# Antibody substitutions against the urease accessory protein UreE

The target is the urease accessory protein UreE from Oscillatoriales.

Target sequence: MLVFTQKLAPDLDRIPDWTIALTAEQRTKTRQHIDIPGADRMTLCLDRGVNISEGDRLISETGDKVVAIVAQPEPVITVTAQTNLDLIRAAYHLGNRHVPLEITSQYLRLEPDGVLADLLIKLGCHVTQEIAPFYPDRGAYHGHDH

Starting antibody Fv, numbered sequentially along each chain: VH: EVQLQQSGPELVQPGASVKISCKTSGYTITDRKIHWVKQSHGKSLEWIGGIDPEDDETSYKQSFKDKATLTVDKSSSTAYMELNSLTSEDSAVYYCATGQFKYWGQGTLVTVSA VL: DILLTQSPAILSVSPGERVSFSCRASQSVEFYLHWFQQRINGSPRLLIEYIFYLASGIPSRFSGSGSGTDFTLTINSVESEDIADYYCQQTKSDTITFGSGTKLEIK

The predicted pose of the binder on its target:
Amino acid sequence: MLVFTQKLAPDLDRIPDWTIALTAEQRTKTRQHIDIPGADRMTLCLDRGVNISEGDRLISETGDKVVAIVAQPEPVITVTAQTNLDLIRAAYHLGNRHVPLEITSQYLRLEPDGVLADLLIKLGCHVTQEIAPFYPDRGAYHGHDH
Amino acid sequence: EVQLQQSGPELVQPGASVKISCKTSGYTITDRKIHWVKQSHGKSLEWIGGIDPEDDETSYKQSFKDKATLTVDKSSSTAYMELNSLTSEDSAVYYCATGQFKYWGQGTLVTVSA
Amino acid sequence: DILLTQSPAILSVSPGERVSFSCRASQSVEFYLHWFQQRINGSPRLLIEYIFYLASGIPSRFSGSGSGTDFTLTINSVESEDIADYYCQQTKSDTITFGSGTKLEIK
């Protein structure tokens, strides 16, 4: 039985024993069963409030096994704008609505939402639907987990 | 360090059987599924099947269900693949792999004389 | 079984050139698409997992892209040690399959 109970500090030089892909929503779950097609079965049993980030490694209950987490590609809306100011304004409006949002200097990303897509277009942004890894910043909710 | 050490080359006659070993080290054998892959000379890789050493659950590609038998000896940390009723089409290099195919054995050449 | 077709069968390029390897699946494999390198007389070596993610120790000149049924492995600037066969693999189905392979030759 493979059970992973703790999150380790990032170590990009460590070769993990397994790599699993999880959506942004799955990375918020502290308890889940994972079946890797053609591979192993495992269980995540993390402390309440722990959030998993891209590149995080989890350690097994027995302390000797490591699994690496990567972002599962998923449906997203990618947002660009002609000016950085327009992109900043878009991030502000989405933040006011508590939207889980990936923020970069070149684009924003969020879960597909027709109403938010219309808002973004009205704010002068260009909106594209695609399948991509999604790394939302959960803001204050992320920092308030105890 | 995870390592898979396979048994040496086999020269066998048509109709015979051969048993290839894959000795694991650097991890506990029951922690990981073991896969077997065939590569005929100059050809692509072909998955044969896999075994979960924890419960001996096996899965096979349909074309290998009557050809290959996968087993594990936990006490020696060794996986085995037995190929029966050999023909010239079974002449190939055979690999074991584990850790989501991150670790591979060195390969075992099987030559069926005819 | 899910058939993975790689094209072309052989790529011949000069050092430093950008090269791309194509892999097409007979049905969607979602994101369960992986890439392997096999040098002459060597075992297969995992390059990329889940379309995009470089395995440990793989140089950043390798990258992957695609979705669903169409996938690409790219080497930005080919080096002499990249002479090898390249295979895609899918793990979406219970029956794992590998692509037909593409041989990379350096002029």

All structures and outcomes here are computed predictions, and none has been confirmed by experiment.

## 1. Heavy E54A + heavy Q100A + light E49Y

With heavy E54A + heavy Q100A + light E49Y, the binder is predicted to grip the target far worse than the starting design, our reference. In the reference, heavy Q100 (CDR-H3) rests on target W18 and hydrogen-bonds to the target T19 backbone. Light E49 (framework) also bonds to T19, while heavy E54 (CDR-H2) only grazes target M1. The mutant has no reliable pose. Disrupted bonding around T19 is a plausible cause, but the substitutions cannot be separated.

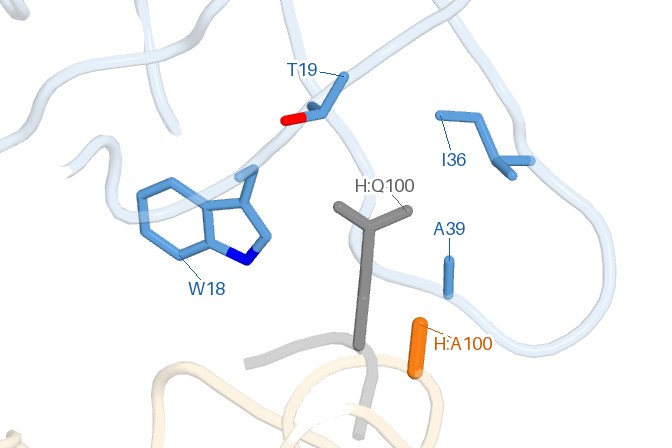
Heavy Q100A near target W18, T19, I36 and A39, with the old side chain gray, the new one orange and target residues blue. Dashes in these pictures mark polar contacts in a single prediction; the text goes by what most predictions agree on, which may be fewer bonds.

## 2. Heavy R32H + heavy K33D + light A55Q

The predicted affinity of heavy R32H + heavy K33D + light A55Q is far lower than the reference's. In CDR-H1, heavy R32 normally forms a salt bridge with target D17, and heavy K33 makes a backbone hydrogen bond with target D40. Light A55 (CDR-L2) has no lasting contact. The model cannot place the mutant confidently, perhaps because a more negative loop suits these acidic neighbors poorly.

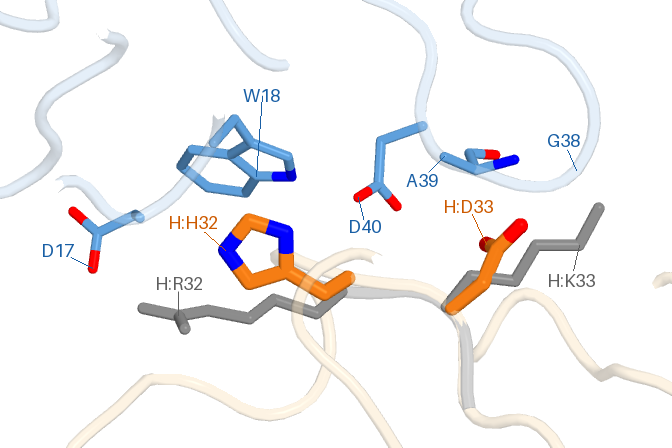
Heavy R32H + heavy K33D, overlaid on the earlier pose, near target D17, W18 and D40.

## 3. Heavy K33R

Computationally, the binder carrying heavy K33R binds less favorably than the reference. Lysine lies against target A39 and has the backbone bond with D40, whereas arginine only brushes target G38. The charge is unchanged, so the broader side chain may fit this pose less well.

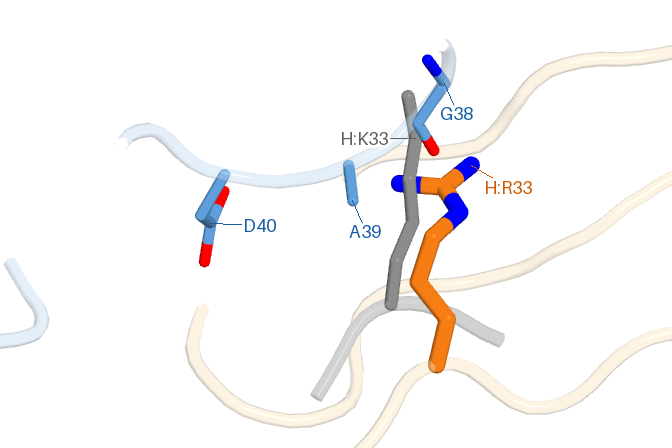
Heavy K33R beside target G38, A39 and D40.

## 4. Light Y53E

With light Y53E, the predicted grip weakens. This CDR-L2 tyrosine sits against target V70 and hydrogen-bonds to the target A71 backbone. Glutamate still meets V70 but bonds to target Y135 instead, and heavy K102 (CDR-H3) loses its bond to target T19. The new bond apparently fails to repay those losses.

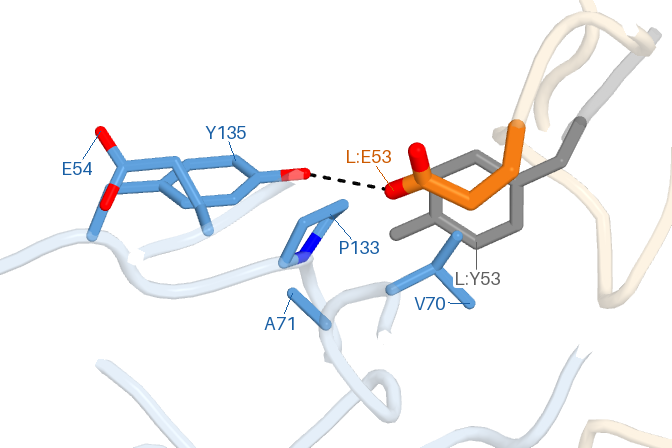
Light Y53E among target V70, A71 and Y135.

## 5. Light F52L + light Y53H + light K92G

The predicted affinity of light F52L + light Y53H + light K92G is higher, and this mutant becomes the reference. Light L52 (CDR-L2) keeps phenylalanine's nonpolar contacts with target P73 and P133. Light H53 retains the bond to the target A71 backbone and nestles against both V70 and A71. Light position 92 (CDR-L3) skims target P37 before and after.

The pose shifts, bringing light Y50 onto target V70 and giving heavy K33 a bond to the target G38 backbone. Heavy R32 leaves target W18, light E49 loses its bond to target T19, and heavy D31 nears target D17. Smaller side chains may let CDR-L2 settle better, though this mutant isolates none of them.

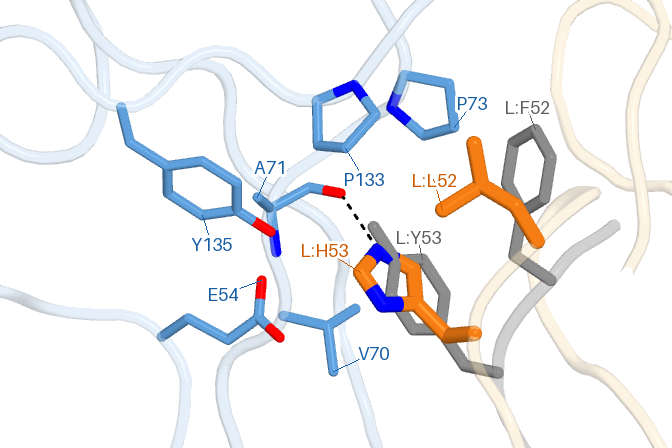
Light Y53H + light F52L near target V70, A71, P73 and P133.

## 6. Heavy D31G

Computationally, the binder carrying heavy D31G binds more favorably, so it becomes the reference. The CDR-H1 aspartate forms a salt bridge with target K65 but also lies near the negative target residues D17 and D64. Glycine gives up the bridge and only grazes target W18 and K65. Relief from repulsion probably outweighs the loss, so judge a salt bridge together with its neighbors.

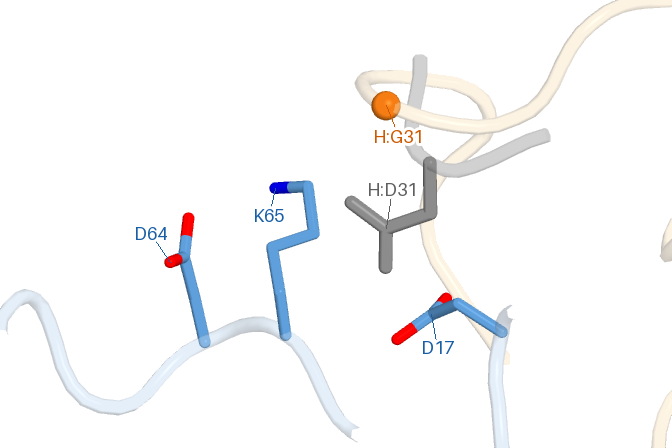
Heavy D31G near target D17, D64 and K65.

## 7. Heavy G31D + heavy K33T + light H53Y

With heavy G31D + heavy K33T + light H53Y, the binder is predicted to hold the target less well. Heavy D31 restores the bridge to target K65, while heavy T33 loses lysine's bond to target G38. Light Y53 keeps histidine's contacts, but light Y50 leaves target V70 and light I51 leaves target P73. The aspartate was already unfavorable alone, although any of these substitutions could contribute.

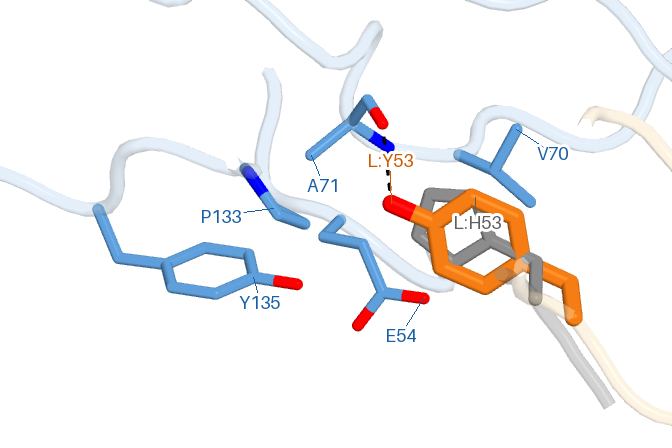
Light H53Y near target E54, V70 and A71.

## 8. Light T95I

The predicted affinity of light T95I is similar to the reference's, and the substitution is not kept. Neither side chain at this CDR-L3 position makes lasting contact with the target, so the added hydrophobicity presumably has nothing to act on.

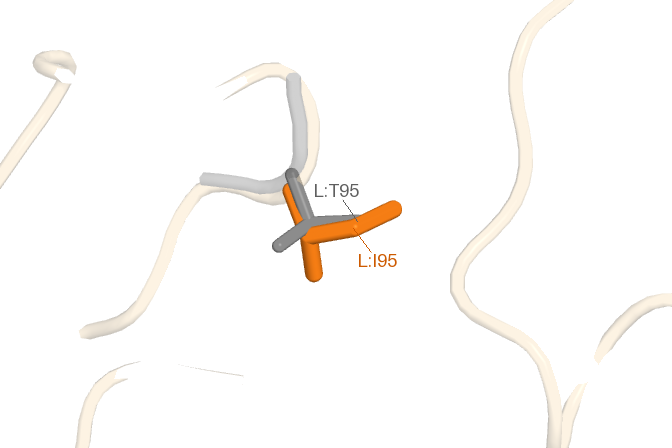
Light T95I, with no target residue near enough to draw.

## 9. Heavy K33R + light Y50N + light L52F

Computationally, the binder carrying heavy K33R + light Y50N + light L52F binds far less favorably. In the reference, light Y50 (CDR-L2) spans target T19, I20, A21 and V70 and bonds to the T19 backbone. Heavy K33 bonds to target G38, and light L52 covers target P73 and P133. No dependable pose emerges for the mutant. Asparagine is too small to replace the ring's broad contact, making it a likely but unproven cause.

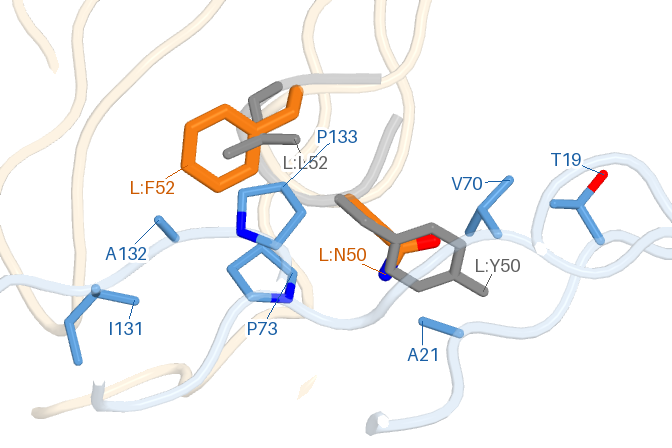
Light Y50N + light L52F near target T19, A21, V70, P73 and P133.

## 10. Heavy R32W + light Y32K + light S93I

With heavy R32W + light Y32K + light S93I, the predicted grip is far weaker. Heavy W32 lies against target D17 and W18 and bonds to the D17 backbone, but lacks arginine's salt bridge. In CDR-L1, light K32 hardly reaches target P37, on which tyrosine rested. Light I93 (CDR-L3) loses serine's faint touch there. The lost bridge and the lost ring-on-proline packing may both matter.

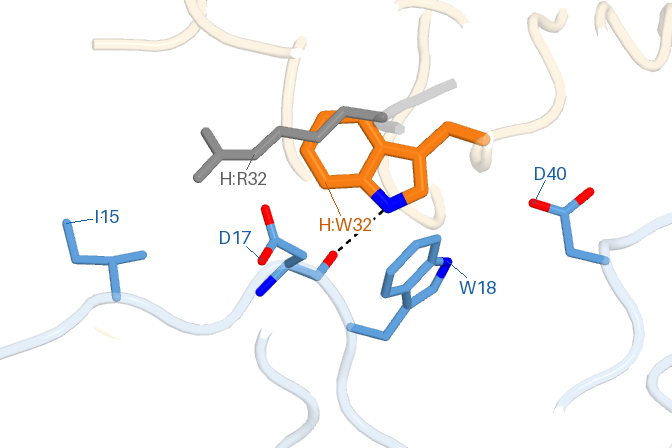
Heavy R32W near target I15, D17 and W18.

## 11. Heavy T30S + light L52F

The predicted affinity of heavy T30S + light L52F is about level with the reference's, and neither substitution is kept. Heavy S30 (CDR-H1) turns a faint contact with target K65 into a backbone hydrogen bond. Light F52 adds target A132 to the proline contacts, and light H53 reaches target E54 and P133. These additions bring no evident gain, and light position 52 seems to accept either hydrophobic residue.

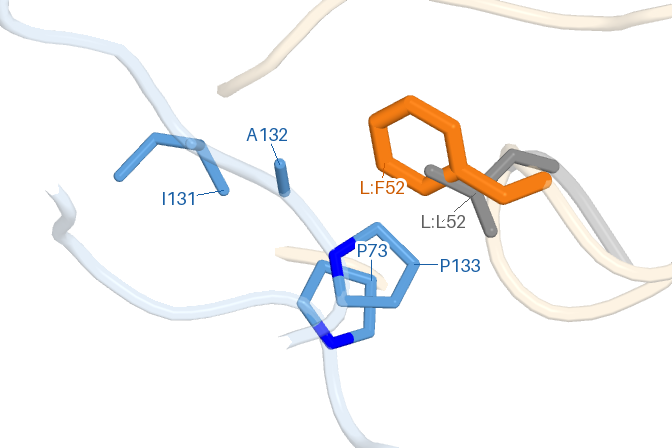
Light L52F beside target P73, A132 and P133.

## 12. Heavy K33Y + light H53Y + light D94S

Computationally, the binder carrying heavy K33Y + light H53Y + light D94S binds much less favorably. Tyrosines replace heavy K33 and light H53, which bond to the target backbone at G38 and A71, while light D94 (CDR-L3) has no stable contact to lose. The mutant's placement is uncertain, so crowding by the larger rings is only a guess.

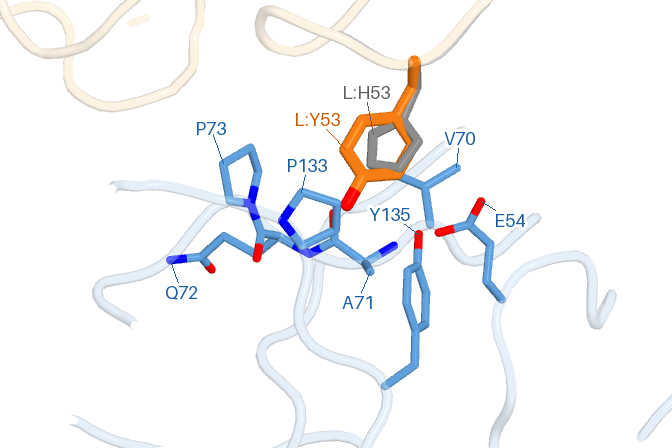
Light H53Y, overlaid on the earlier pose, near target V70, A71 and P133.

## 13. Heavy K33R

With heavy K33R, the predicted grip is about the same, and lysine stays. Arginine loses the bond to the target G38 backbone and again only brushes that residue. The same substitution hurt in mutant 3, where lysine contacted target A39 and D40, so its cost appears to depend on the pose.

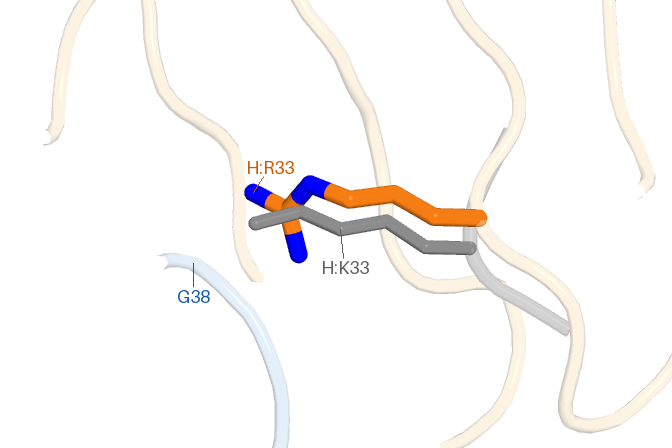
Heavy K33R beside target G38.

## 14. Heavy Y27Q + heavy R32N + heavy Q100T

The predicted affinity of heavy Y27Q + heavy R32N + heavy Q100T is similar, leaving the reference unchanged. Heavy Q27 (CDR-H1) loses tyrosine's bond to target R14, and heavy N32 trades the D17 salt bridge for a bond to the target P16 backbone. Heavy T100 stays on target W18 but releases T19.

Elsewhere, heavy K33 loses its bond to target G38, and heavy E54 and E57 approach the like-charged target D64 and D40. A new salt bridge from heavy D52 to target K65 may compensate, but the contacts do not fully explain the tolerance.

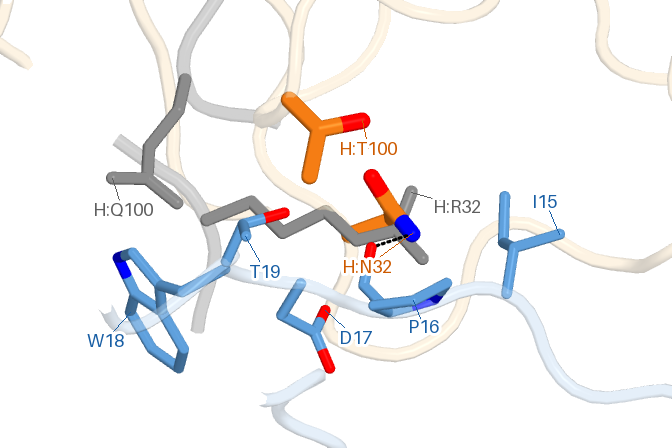
Heavy Q100T + heavy R32N near target P16, D17, W18 and T19.

## 15. Light H53Y

Computationally, the binder carrying light H53Y binds less favorably. Both rings contact target V70 and A71 and bond to the A71 backbone, but with tyrosine, light Y50 loses V70, as in mutant 7. This single reversal supports histidine's part in the gain of mutant 5, perhaps because its compact ring lets light Y50 seat properly.

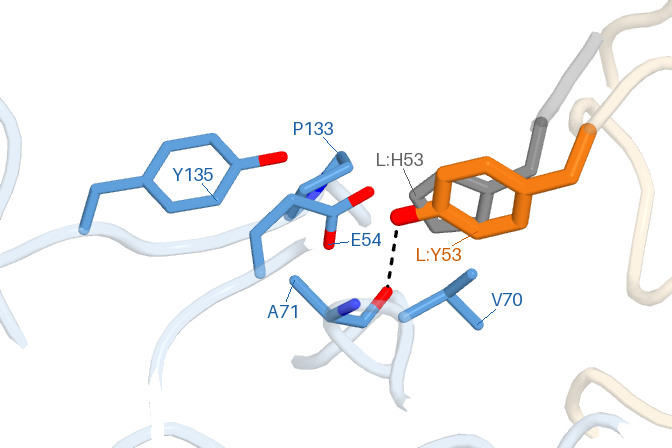
Light H53Y beside target V70, A71 and Y135.

## 16. Heavy E54D + heavy Y103R

With heavy E54D + heavy Y103R, the binder is predicted to grip better and becomes the reference. Heavy position 54 has no lasting contact either way, and heavy R103 (CDR-H3) lies against target I15 as tyrosine did. Heavy R32 now meets target W18 and the like-charged K65, while heavy K33 loses its bond to target G38. Added positive charge may suit the region around target D17, but the contacts single out neither substitution.

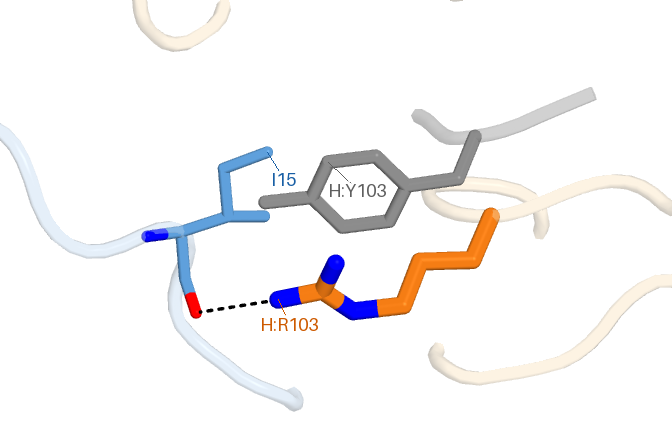
Heavy Y103R beside target I15.

## 17. Heavy Q100Y + light Y50R

The predicted affinity of heavy Q100Y + light Y50R is far lower, and the reference stands. Both original residues bond to the target T19 backbone, with heavy Q100 resting on target W18 and I36, and light Y50 covering T19 to A21 and V70. The mutant yields no trustworthy pose. A bulky ring and a charged side chain may fit this largely nonpolar patch poorly.

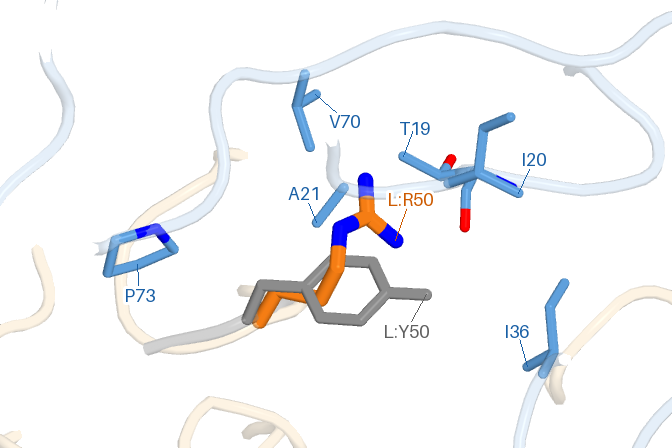
Light Y50R, overlaid on the earlier pose, near target T19, I20, A21 and V70.

## The best design and what the target favors

Mutant 16 is the best design, with a confidently modelled interface and predicted binding far better than the start. It carries heavy D31G + heavy E54D + heavy Y103R + light F52L + light Y53H + light K92G.

Final sequence: VH: EVQLQQSGPELVQPGASVKISCKTSGYTITGRKIHWVKQSHGKSLEWIGGIDPDDDETSYKQSFKDKATLTVDKSSSTAYMELNSLTSEDSAVYYCATGQFKRWGQGTLVTVSA VL: DILLTQSPAILSVSPGERVSFSCRASQSVEFYLHWFQQRINGSPRLLIEYILHLASGIPSRFSGSGSGTDFTLTINSVESEDIADYYCQQTGSDTITFGSGTKLEIK

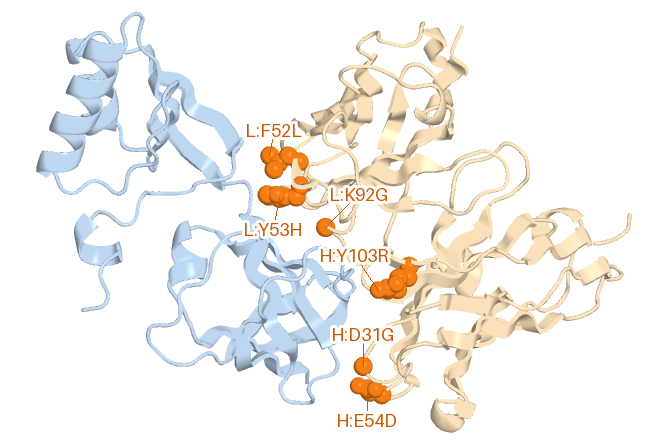
The final complex, with the target pale blue, the binder pale orange and side chains that differ from the start as orange spheres.

The predictions favor hydrogen-bonding side chains around target T19, supplied by heavy Q100, heavy K102, light E49 and light Y50. Every mutant that replaces light Y50 fares far worse, though always alongside other substitutions. Beside it, compact light H53 suits target V70 and A71, and leucine or phenylalanine at light 52 covers target P73 and P133. Aromatic light F31 rests on target A21, Q72 and P73, and light Y32 on P37.

Near target D17 and D64, the predictions favor glycine over aspartate at heavy 31. Heavy R32 supplies a salt bridge to D17, although mutant 14 manages without it, and heavy R103 lies against target I15. Lysine remains the safest choice at heavy 33, since no replacement appears in an improved mutant.

The predictions argue against an acid at heavy 31, glutamate or tyrosine at light 53, and disrupting several partners of target T19 at once.